The target is a bacterial XRE family transcriptional regulator.

Target sequence: MELQDLVAKAYKLRVEKELIELAELRMVKALADAGAKNNQFARGLGIRQSDIPKKIQEANEVEPIRAGFSSGSPYEICQRYYVGELTRAQAIDELVRWEYKPQAKGEEWDPWGMEGGAPEVPGSWDDLDTAETHELIDYDLTLEVSRTRAALRRAAEG

Starting minibinder: SALSDEAIEAIRDAAANMGLDDDEADFLVDALEAVAGGVDEDDWPEDAKRRRRALAREYNRIYFDLLYLGLI

The two are predicted to dock like this:
Amino acid sequence: MELQDLVAKAYKLRVEKELIELAELRMVKALADAGAKNNQFARGLGIRQSDIPKKIQEANEVEPIRAGFSSGSPYEICQRYYVGELTRAQAIDELVRWEYKPQAKGEEWDPWGMEGGAPEVPGSWDDLDTAETHELIDYDLTLEVSRTRAALRRAAEG
Amino acid sequence: SALSDEAIEAIRDAAANMGLDDDEADFLVDALEAVAGGVDEDDWPEDAKRRRRALAREYNRIYFDLLYLGLI
Repeated sequence: MELQDLVAKAYKLRVEKELIELAELRMVKALADAGAKNNQFARGLGIRQSDIPKKIQEANEVEPIRAGFSSGSPYEICQRYYVGELTRAQAIDELVRWEYKPQAKGEEWDPWGMEGGAPEVPGSWDDLDTAETHELIDYDLTLEVSRTRAALRRAAEG
Repeated sequence: SALSDEAIEAIRDAAANMGLDDDEADFLVDALEAVAGGVDEDDWPEDAKRRRRALAREYNRIYFDLLYLGLI
């Protein structure tokens, strides 16, 4: 196996590991919301009882999977596409239907000249820019999402 | 105009995806038309320069979209 192929497999493994971490934290949240006791966390997830409060804190920061979607964010949709859990058509459908938050605006007089200027907003169009940079999706996929959303807006507004 | 109707539509489509309002989209159309027409940004009014910098990520993304599509 060539080095480039091995590096690609390693990256895919990293993305899969990130998706498993989200699944674990969502289960921690579900157990906490259901009133699970410390020994039930330990038995179910193998979490040391001393670590449970930190895990619940982390779990509360994780976006829940949105109803009607595979994921809690556009970035997560792109991760599931990359690892093969979603087809291209499924990923585009979800990304088209997603209700994006507005991006933050840059400061007009930022002398340090940060391109883009403003902090990223999770759940905004920034997620697609980040997914492109991380090579989870290509530019053609983002453009197809953009064009499809535009066509739907025009059909709805008439 | 220095930009085709297709280019202007692409600007507005991308601006909508990013959550920009109509005034912000109008500004980006005007700014990109000026650039396509060869107007040097150094010659812009200072308020236009500041506004372009405040929308730098949106402007740059749309500029690259137009380049990729061959529209600018």

All structures and outcomes here are computed predictions, and none has been tested experimentally.

## Candidate 1

What happens when the binder changes asparagine 17 to aspartate, alanine 54 to glutamate and aspartate 65 to leucine?

The predicted effect is strongly positive, and this becomes the current lead. In helix 1, Asp17 turns hydrogen bonds with the target's Arg149 and Arg153 into salt bridges. In helix 3, Glu54 keeps a backbone hydrogen bond to target Gly106, while Leu65 rests against target Tyr139 instead of hydrogen bonding to it. Charge pairing and nonpolar packing plausibly help, but no mutation can take sole credit.

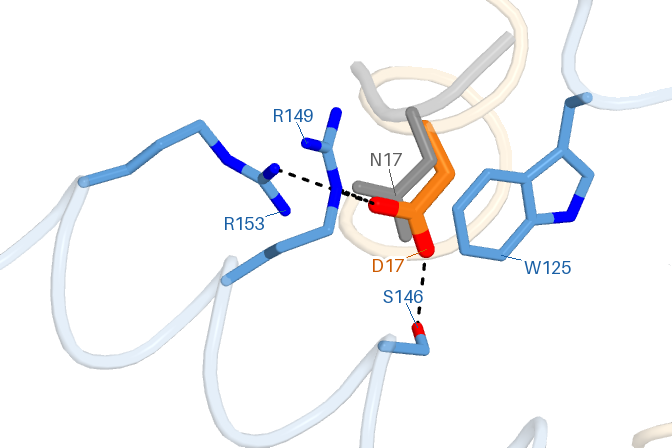
Asparagine 17 (gray) to aspartate (orange), with target Trp125, Ser146, Arg149 and Arg153 (blue). Here and below, any dashes link polar atoms that lie close in one sampled model; the discussion ignores those that don't recur across predictions.

## Candidate 2

Does mutating glutamate 9 to glutamine matter?

The predicted effect is neutral, so the current lead stays. A salt bridge from helix 1 to target Arg154 fades to a glancing contact, suggesting that this charge pair is dispensable.

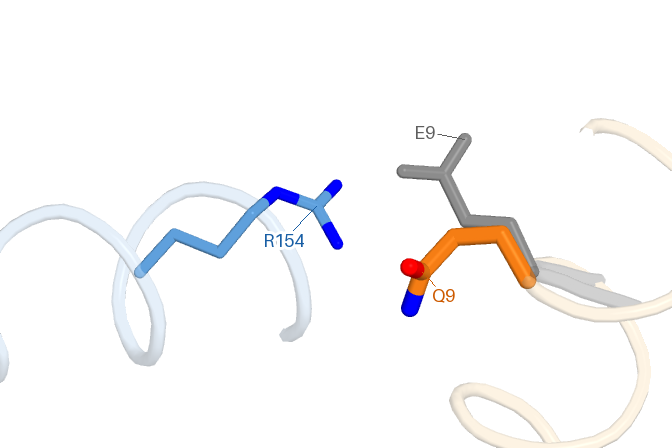
Glutamate 9 to glutamine, beside target Arg154.

## Candidate 3

How does aspartate 13 to tryptophan fare?

It comes out far behind in the prediction and is dropped. Asp13 lies against target Ala150 and pairs with Arg154, whereas the variant cannot be placed reliably. A bulky, uncharged ring probably suits this positively charged patch poorly.

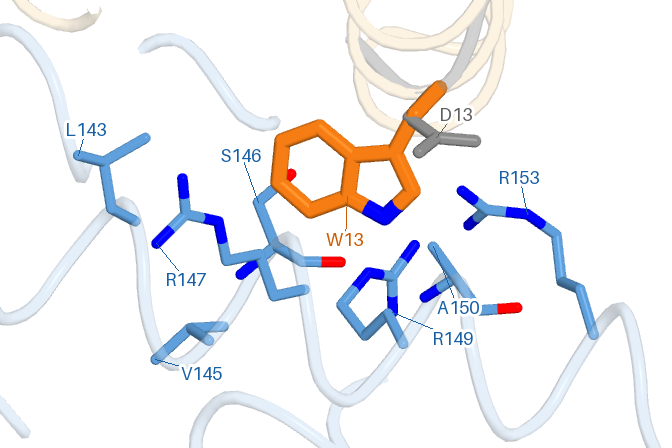
Aspartate 13 to tryptophan, overlaid on the earlier pose near target Arg149, Ala150 and Arg153.

## Candidate 4

What follows from methionine 18 to tyrosine, glutamate 24 to glycine and tyrosine 68 to isoleucine?

The predicted effect is strongly negative, and none is kept. In the current lead, Met18 touches target Gln103 and Trp125, Glu24 in helix 2 pairs with target Lys105, and Tyr68 in helix 3 meets target Tyr139, Asp140 and Leu143. No dependable complex emerges to show which change matters most.

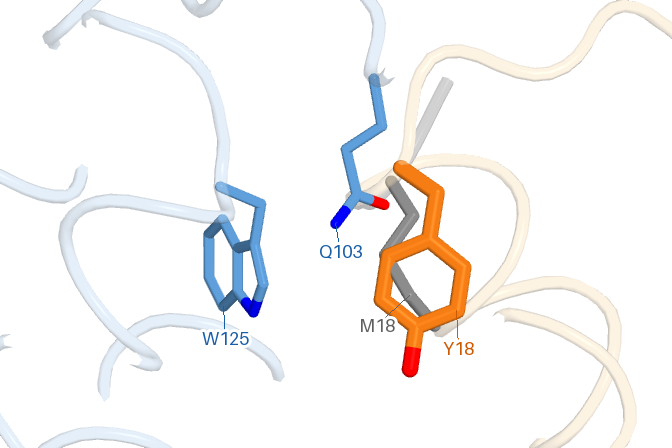
Methionine 18 to tyrosine, with target Gln103 and Trp125.

## Candidate 5

Where do glutamate 9 to tyrosine, aspartate 17 to serine and glutamate 24 to histidine leave the binder?

They leave it far behind in the prediction and are discarded. The new contacts are uncertain, but all three original side chains form salt bridges with the target, so lost negative charge is a likely cause.

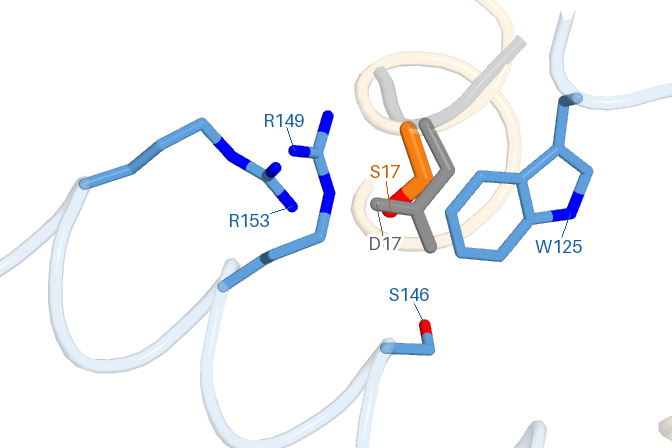
Aspartate 17 to serine, overlaid on the earlier pose near target Trp125, Ser146, Arg149 and Arg153.

## Candidate 6

What about glutamate 24 to tyrosine, arginine 57 to methionine and leucine 65 to methionine?

The current lead stands, as the predicted effect is strongly negative. Arg57 normally pairs with target Asp126 and hydrogen bonds to the backbone of Ala118 and Pro119, which a methionine side chain cannot do. The variant's placement is unclear, and the other mutations may contribute too.

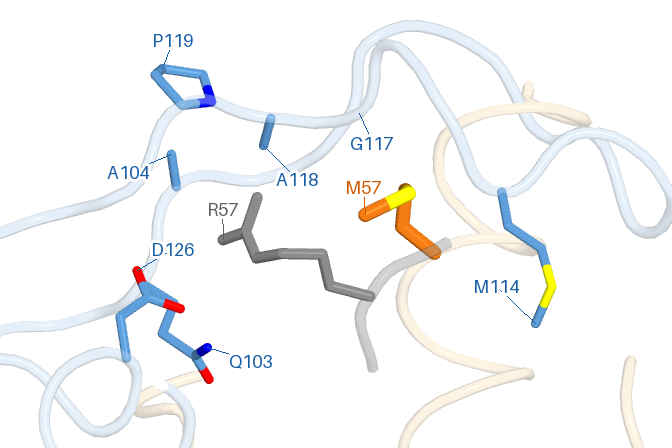
Arginine 57 to methionine, with target Ala118, Pro119 and Asp126.

## Candidate 7

How does the binder respond to glutamate 9 to aspartate, arginine 53 to serine and tyrosine 68 to asparagine?

It falls far behind in the prediction, and the mutations are set aside. No trustworthy arrangement is found. Since Arg53 has no lasting target contact and position 9 tolerates glutamine, suspicion falls on losing the Tyr68 ring, though this candidate does not isolate it.

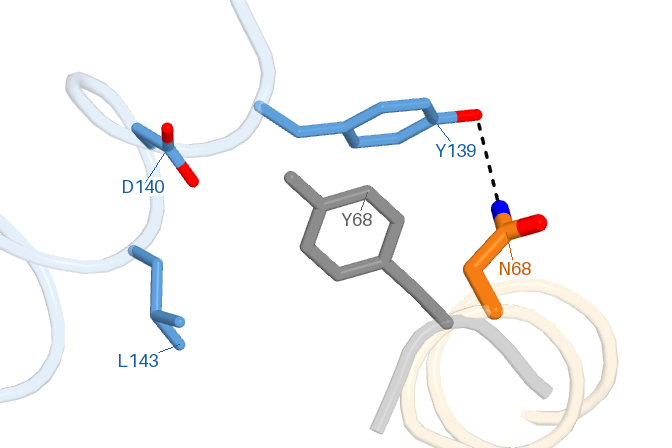
Tyrosine 68 to asparagine, with target Tyr139, Asp140 and Leu143.

## Candidate 8

What does alanine 16 to glutamine do?

Its predicted effect is strongly negative, so alanine stays. Either residue lies against target Arg153. Elsewhere, the binder's Asp13 and Glu58 lose hydrogen bonds while other contacts appear. The longer side chain may shift helix 1, but the contacts do not explain so large a drop.

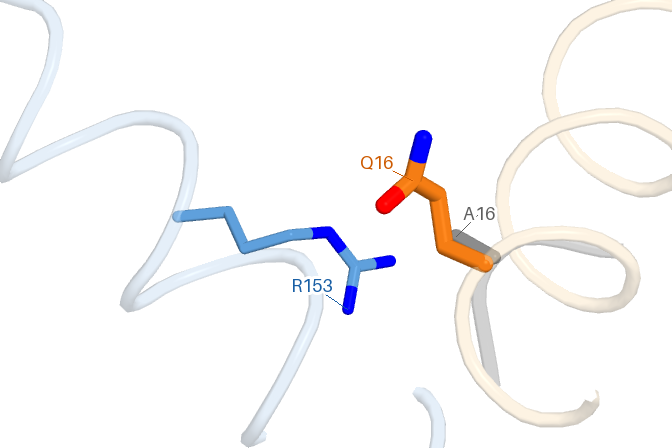
Alanine 16 to glutamine, beside target Arg153.

## Candidate 9

What comes of arginine 53 to asparagine, phenylalanine 64 to threonine and tyrosine 68 to lysine?

This candidate comes out far behind in the prediction and is dropped. Asn53 only grazes the target, and Thr64 loses phenylalanine's contact with target Tyr139. Lys68 still touches that ring and gains a salt bridge to target Glu132, but gives up Leu143 and Asp140. The new charge pair apparently cannot replace the aromatic packing.

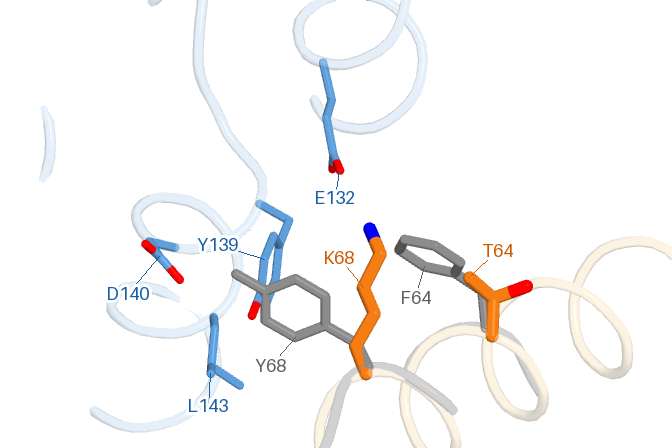
Tyrosine 68 to lysine and phenylalanine 64 to threonine, with target Glu132, Tyr139, Asp140 and Leu143.

## Candidate 10

How does aspartate 17 to tyrosine compare with the current lead?

The prediction puts it far behind, and Asp17 remains. The binder has no well-defined position on the target. Tyrosine cannot form the salt bridges to target Arg149 and Arg153, and may be too large for the space beside Trp125 and Ser146.

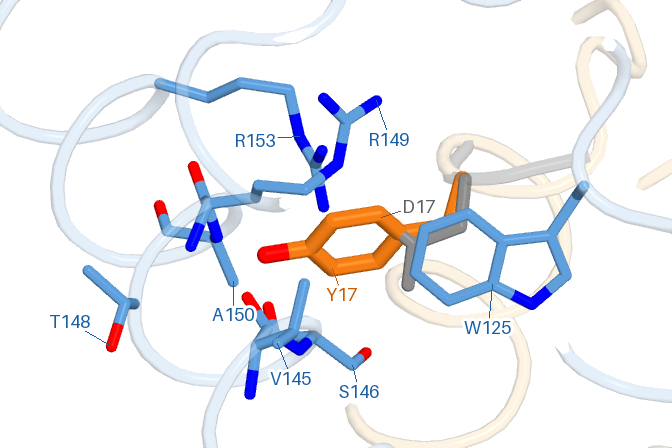
Aspartate 17 to tyrosine, overlaid on the earlier pose near target Trp125, Ser146, Arg149 and Arg153.

## Candidate 11

What is the effect of tyrosine 68 to valine?

The predicted effect is strongly negative, so tyrosine is retained. This mutation alone leaves the docking uncertain. Valine is probably too short to cover target Tyr139 and Leu143, and it has no hydroxyl to offer Asp140.

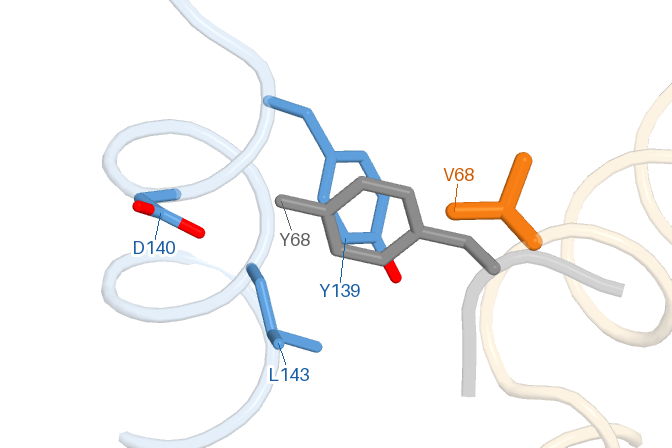
Tyrosine 68 to valine, with target Tyr139, Asp140 and Leu143.

## Candidate 12

How do glutamate 24 to aspartate, alanine 56 to arginine and leucine 65 to aspartate fare together?

They come out behind in the prediction and are not kept. Asp24 preserves the salt bridge to target Lys105, and Arg56 makes no consistent contact. Asp65 trades packing on target Tyr139 for a hydrogen bond, while the binder's Tyr68 loses touch with target Leu143. This suggests, without proving, a preference for leucine at 65.

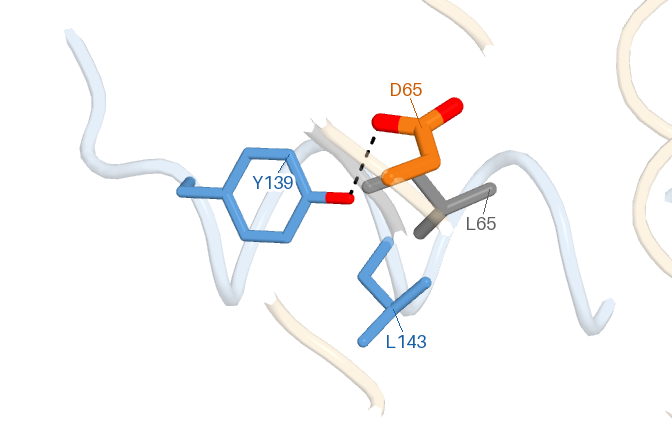
Leucine 65 to aspartate, with target Tyr139 and Leu143.

## Candidate 13

What happens with glutamate 58 to leucine?

The predicted effect is negative, and the current lead holds. Glu58, in helix 3, hydrogen bonds to target Gln103, while leucine merely rests against it. That polar partner seems to favor a polar side chain.

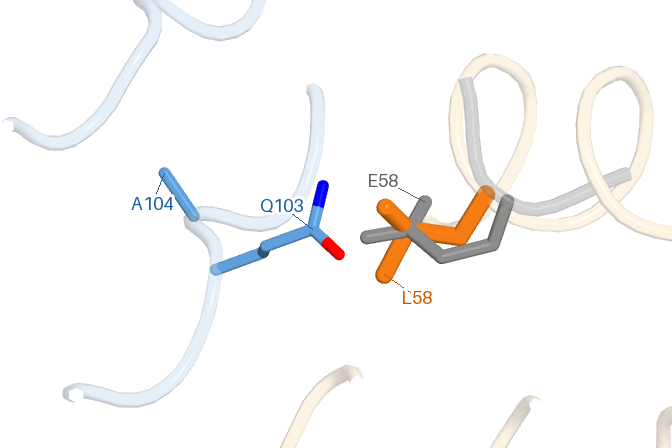
Glutamate 58 to leucine, with target Gln103 and Ala104.

## Candidate 14

Where does leucine 65 to proline land?

It lands far behind in the prediction and is discarded. Leucine lies against target Tyr139, but the variant's contacts cannot be read with confidence. Proline lacks the backbone hydrogen that helices rely on, so it may distort helix 3.

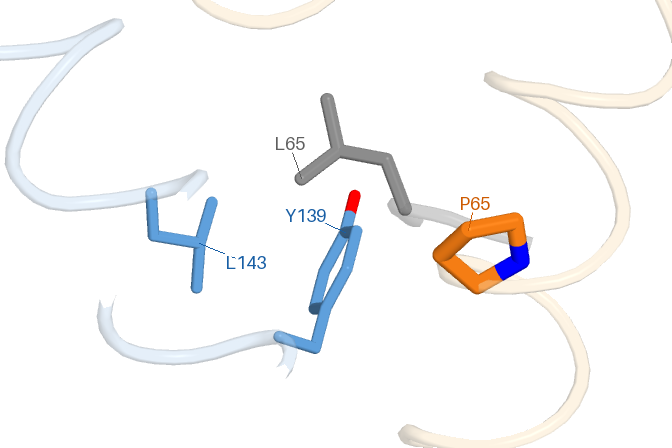
Leucine 65 to proline, overlaid on the earlier pose near target Tyr139 and Leu143.

## Candidate 15

What does glutamate 58 to phenylalanine bring?

The predicted effect is negative, so it is not adopted. The ring spreads over target Gln103, Ala104 and Lys105 but loses the hydrogen bond to Gln103. As with leucine, packing appears to be a poor substitute.

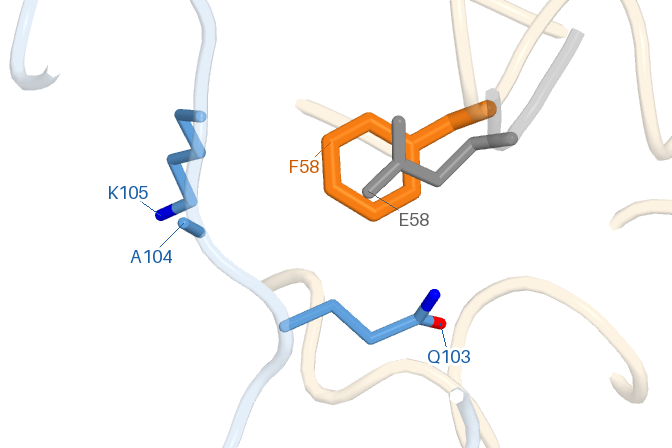
Glutamate 58 to phenylalanine, with target Gln103, Ala104 and Lys105.

## Candidate 16

What results from aspartate 17 to glutamate, aspartate 21 to serine and asparagine 60 to arginine?

The candidate comes out far behind in the prediction and is dropped. It settles into no reliable complex. Neither Asp21, in a loop, nor Asn60 steadily touches the target in the current lead. Glutamate may be too long to pair well with target Arg149 and Arg153, but the three effects cannot be separated.

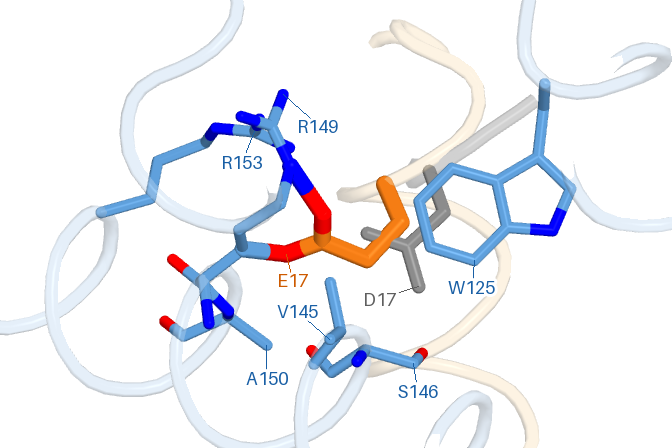
Aspartate 17 to glutamate, with target Trp125, Ser146, Arg149 and Arg153.

## Candidate 17

How does glutamate 58 to glutamine fare?

The predicted effect is positive, making this the current lead. Gln58 keeps the hydrogen bond to target Gln103 and adds one to the backbone of Ala104, plausibly because an amide can donate as well as accept. The binder's Met18 leaves target Trp125 and gains a backbone bond to Gln103, but that bond also appears in losing candidates and is unlikely to explain the gain.

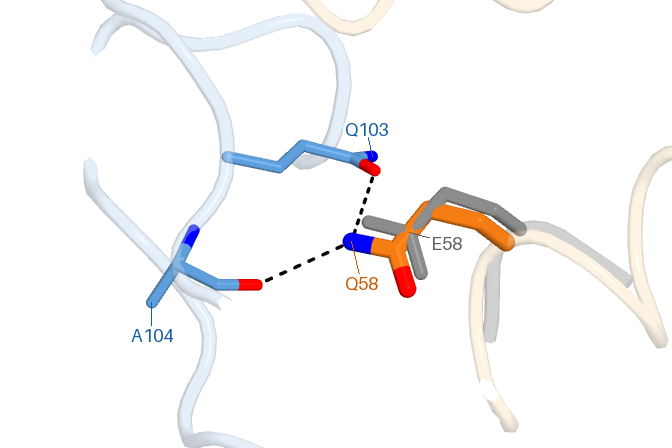
Glutamate 58 to glutamine, with target Gln103 and Ala104.

## Candidate 18

What about arginine 61 to lysine?

It comes out level in the prediction, and Arg61 stays. Both side chains reach from helix 3 to form salt bridges with target Asp129 and Glu132, so either positive group seems to serve.

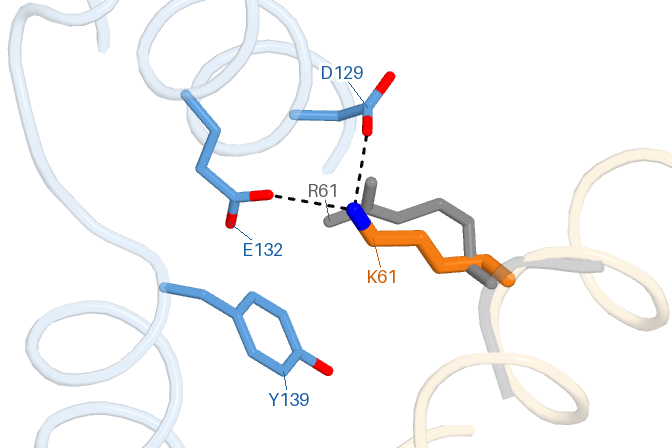
Arginine 61 to lysine, with target Asp129, Glu132 and Tyr139.

## What the target wants

The best design is candidate 17, far ahead of the start in the prediction. It carries asparagine 17 to aspartate, alanine 54 to glutamate, glutamate 58 to glutamine and aspartate 65 to leucine.

Final sequence: SALSDEAIEAIRDAAADMGLDDDEADFLVDALEAVAGGVDEDDWPEDAKRRRRELARQYNRIYFLLLYLGLI

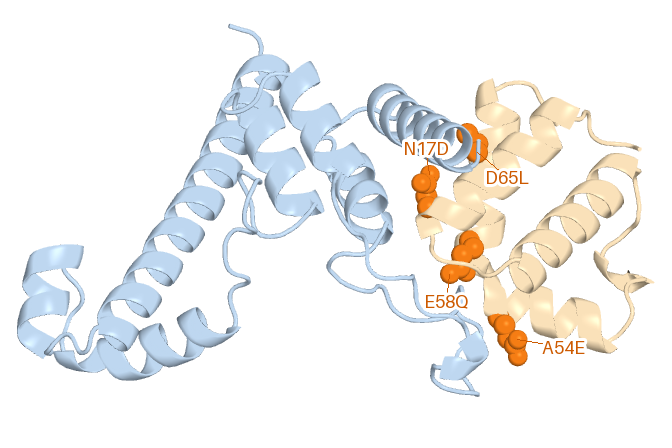
The final complex, with the target pale blue, the binder pale orange and side chains that differ from the start as orange spheres.

On helix 1, the predictions favor short acidic side chains at 13 and 17, facing target Arg149, Arg153 and Arg154, with a small alanine at 16. The charge at 9 appears optional. An acid at 24 pairs with target Lys105, though its value is never tested alone.

On helix 3, they favor a hydrogen-bonding amide at 58 and accept arginine or lysine at 61. Arg57 pairs with target Asp126 and is probably worth keeping. Phe64, Leu65 and Tyr68 supply aromatic and nonpolar packing around target Tyr139, with the clearest evidence for tyrosine at 68.

The predictions disfavor bulky rings at 13 or 17, glutamine at 16, hydrophobic residues at 58, proline at 65 and smaller or nonaromatic replacements for Tyr68.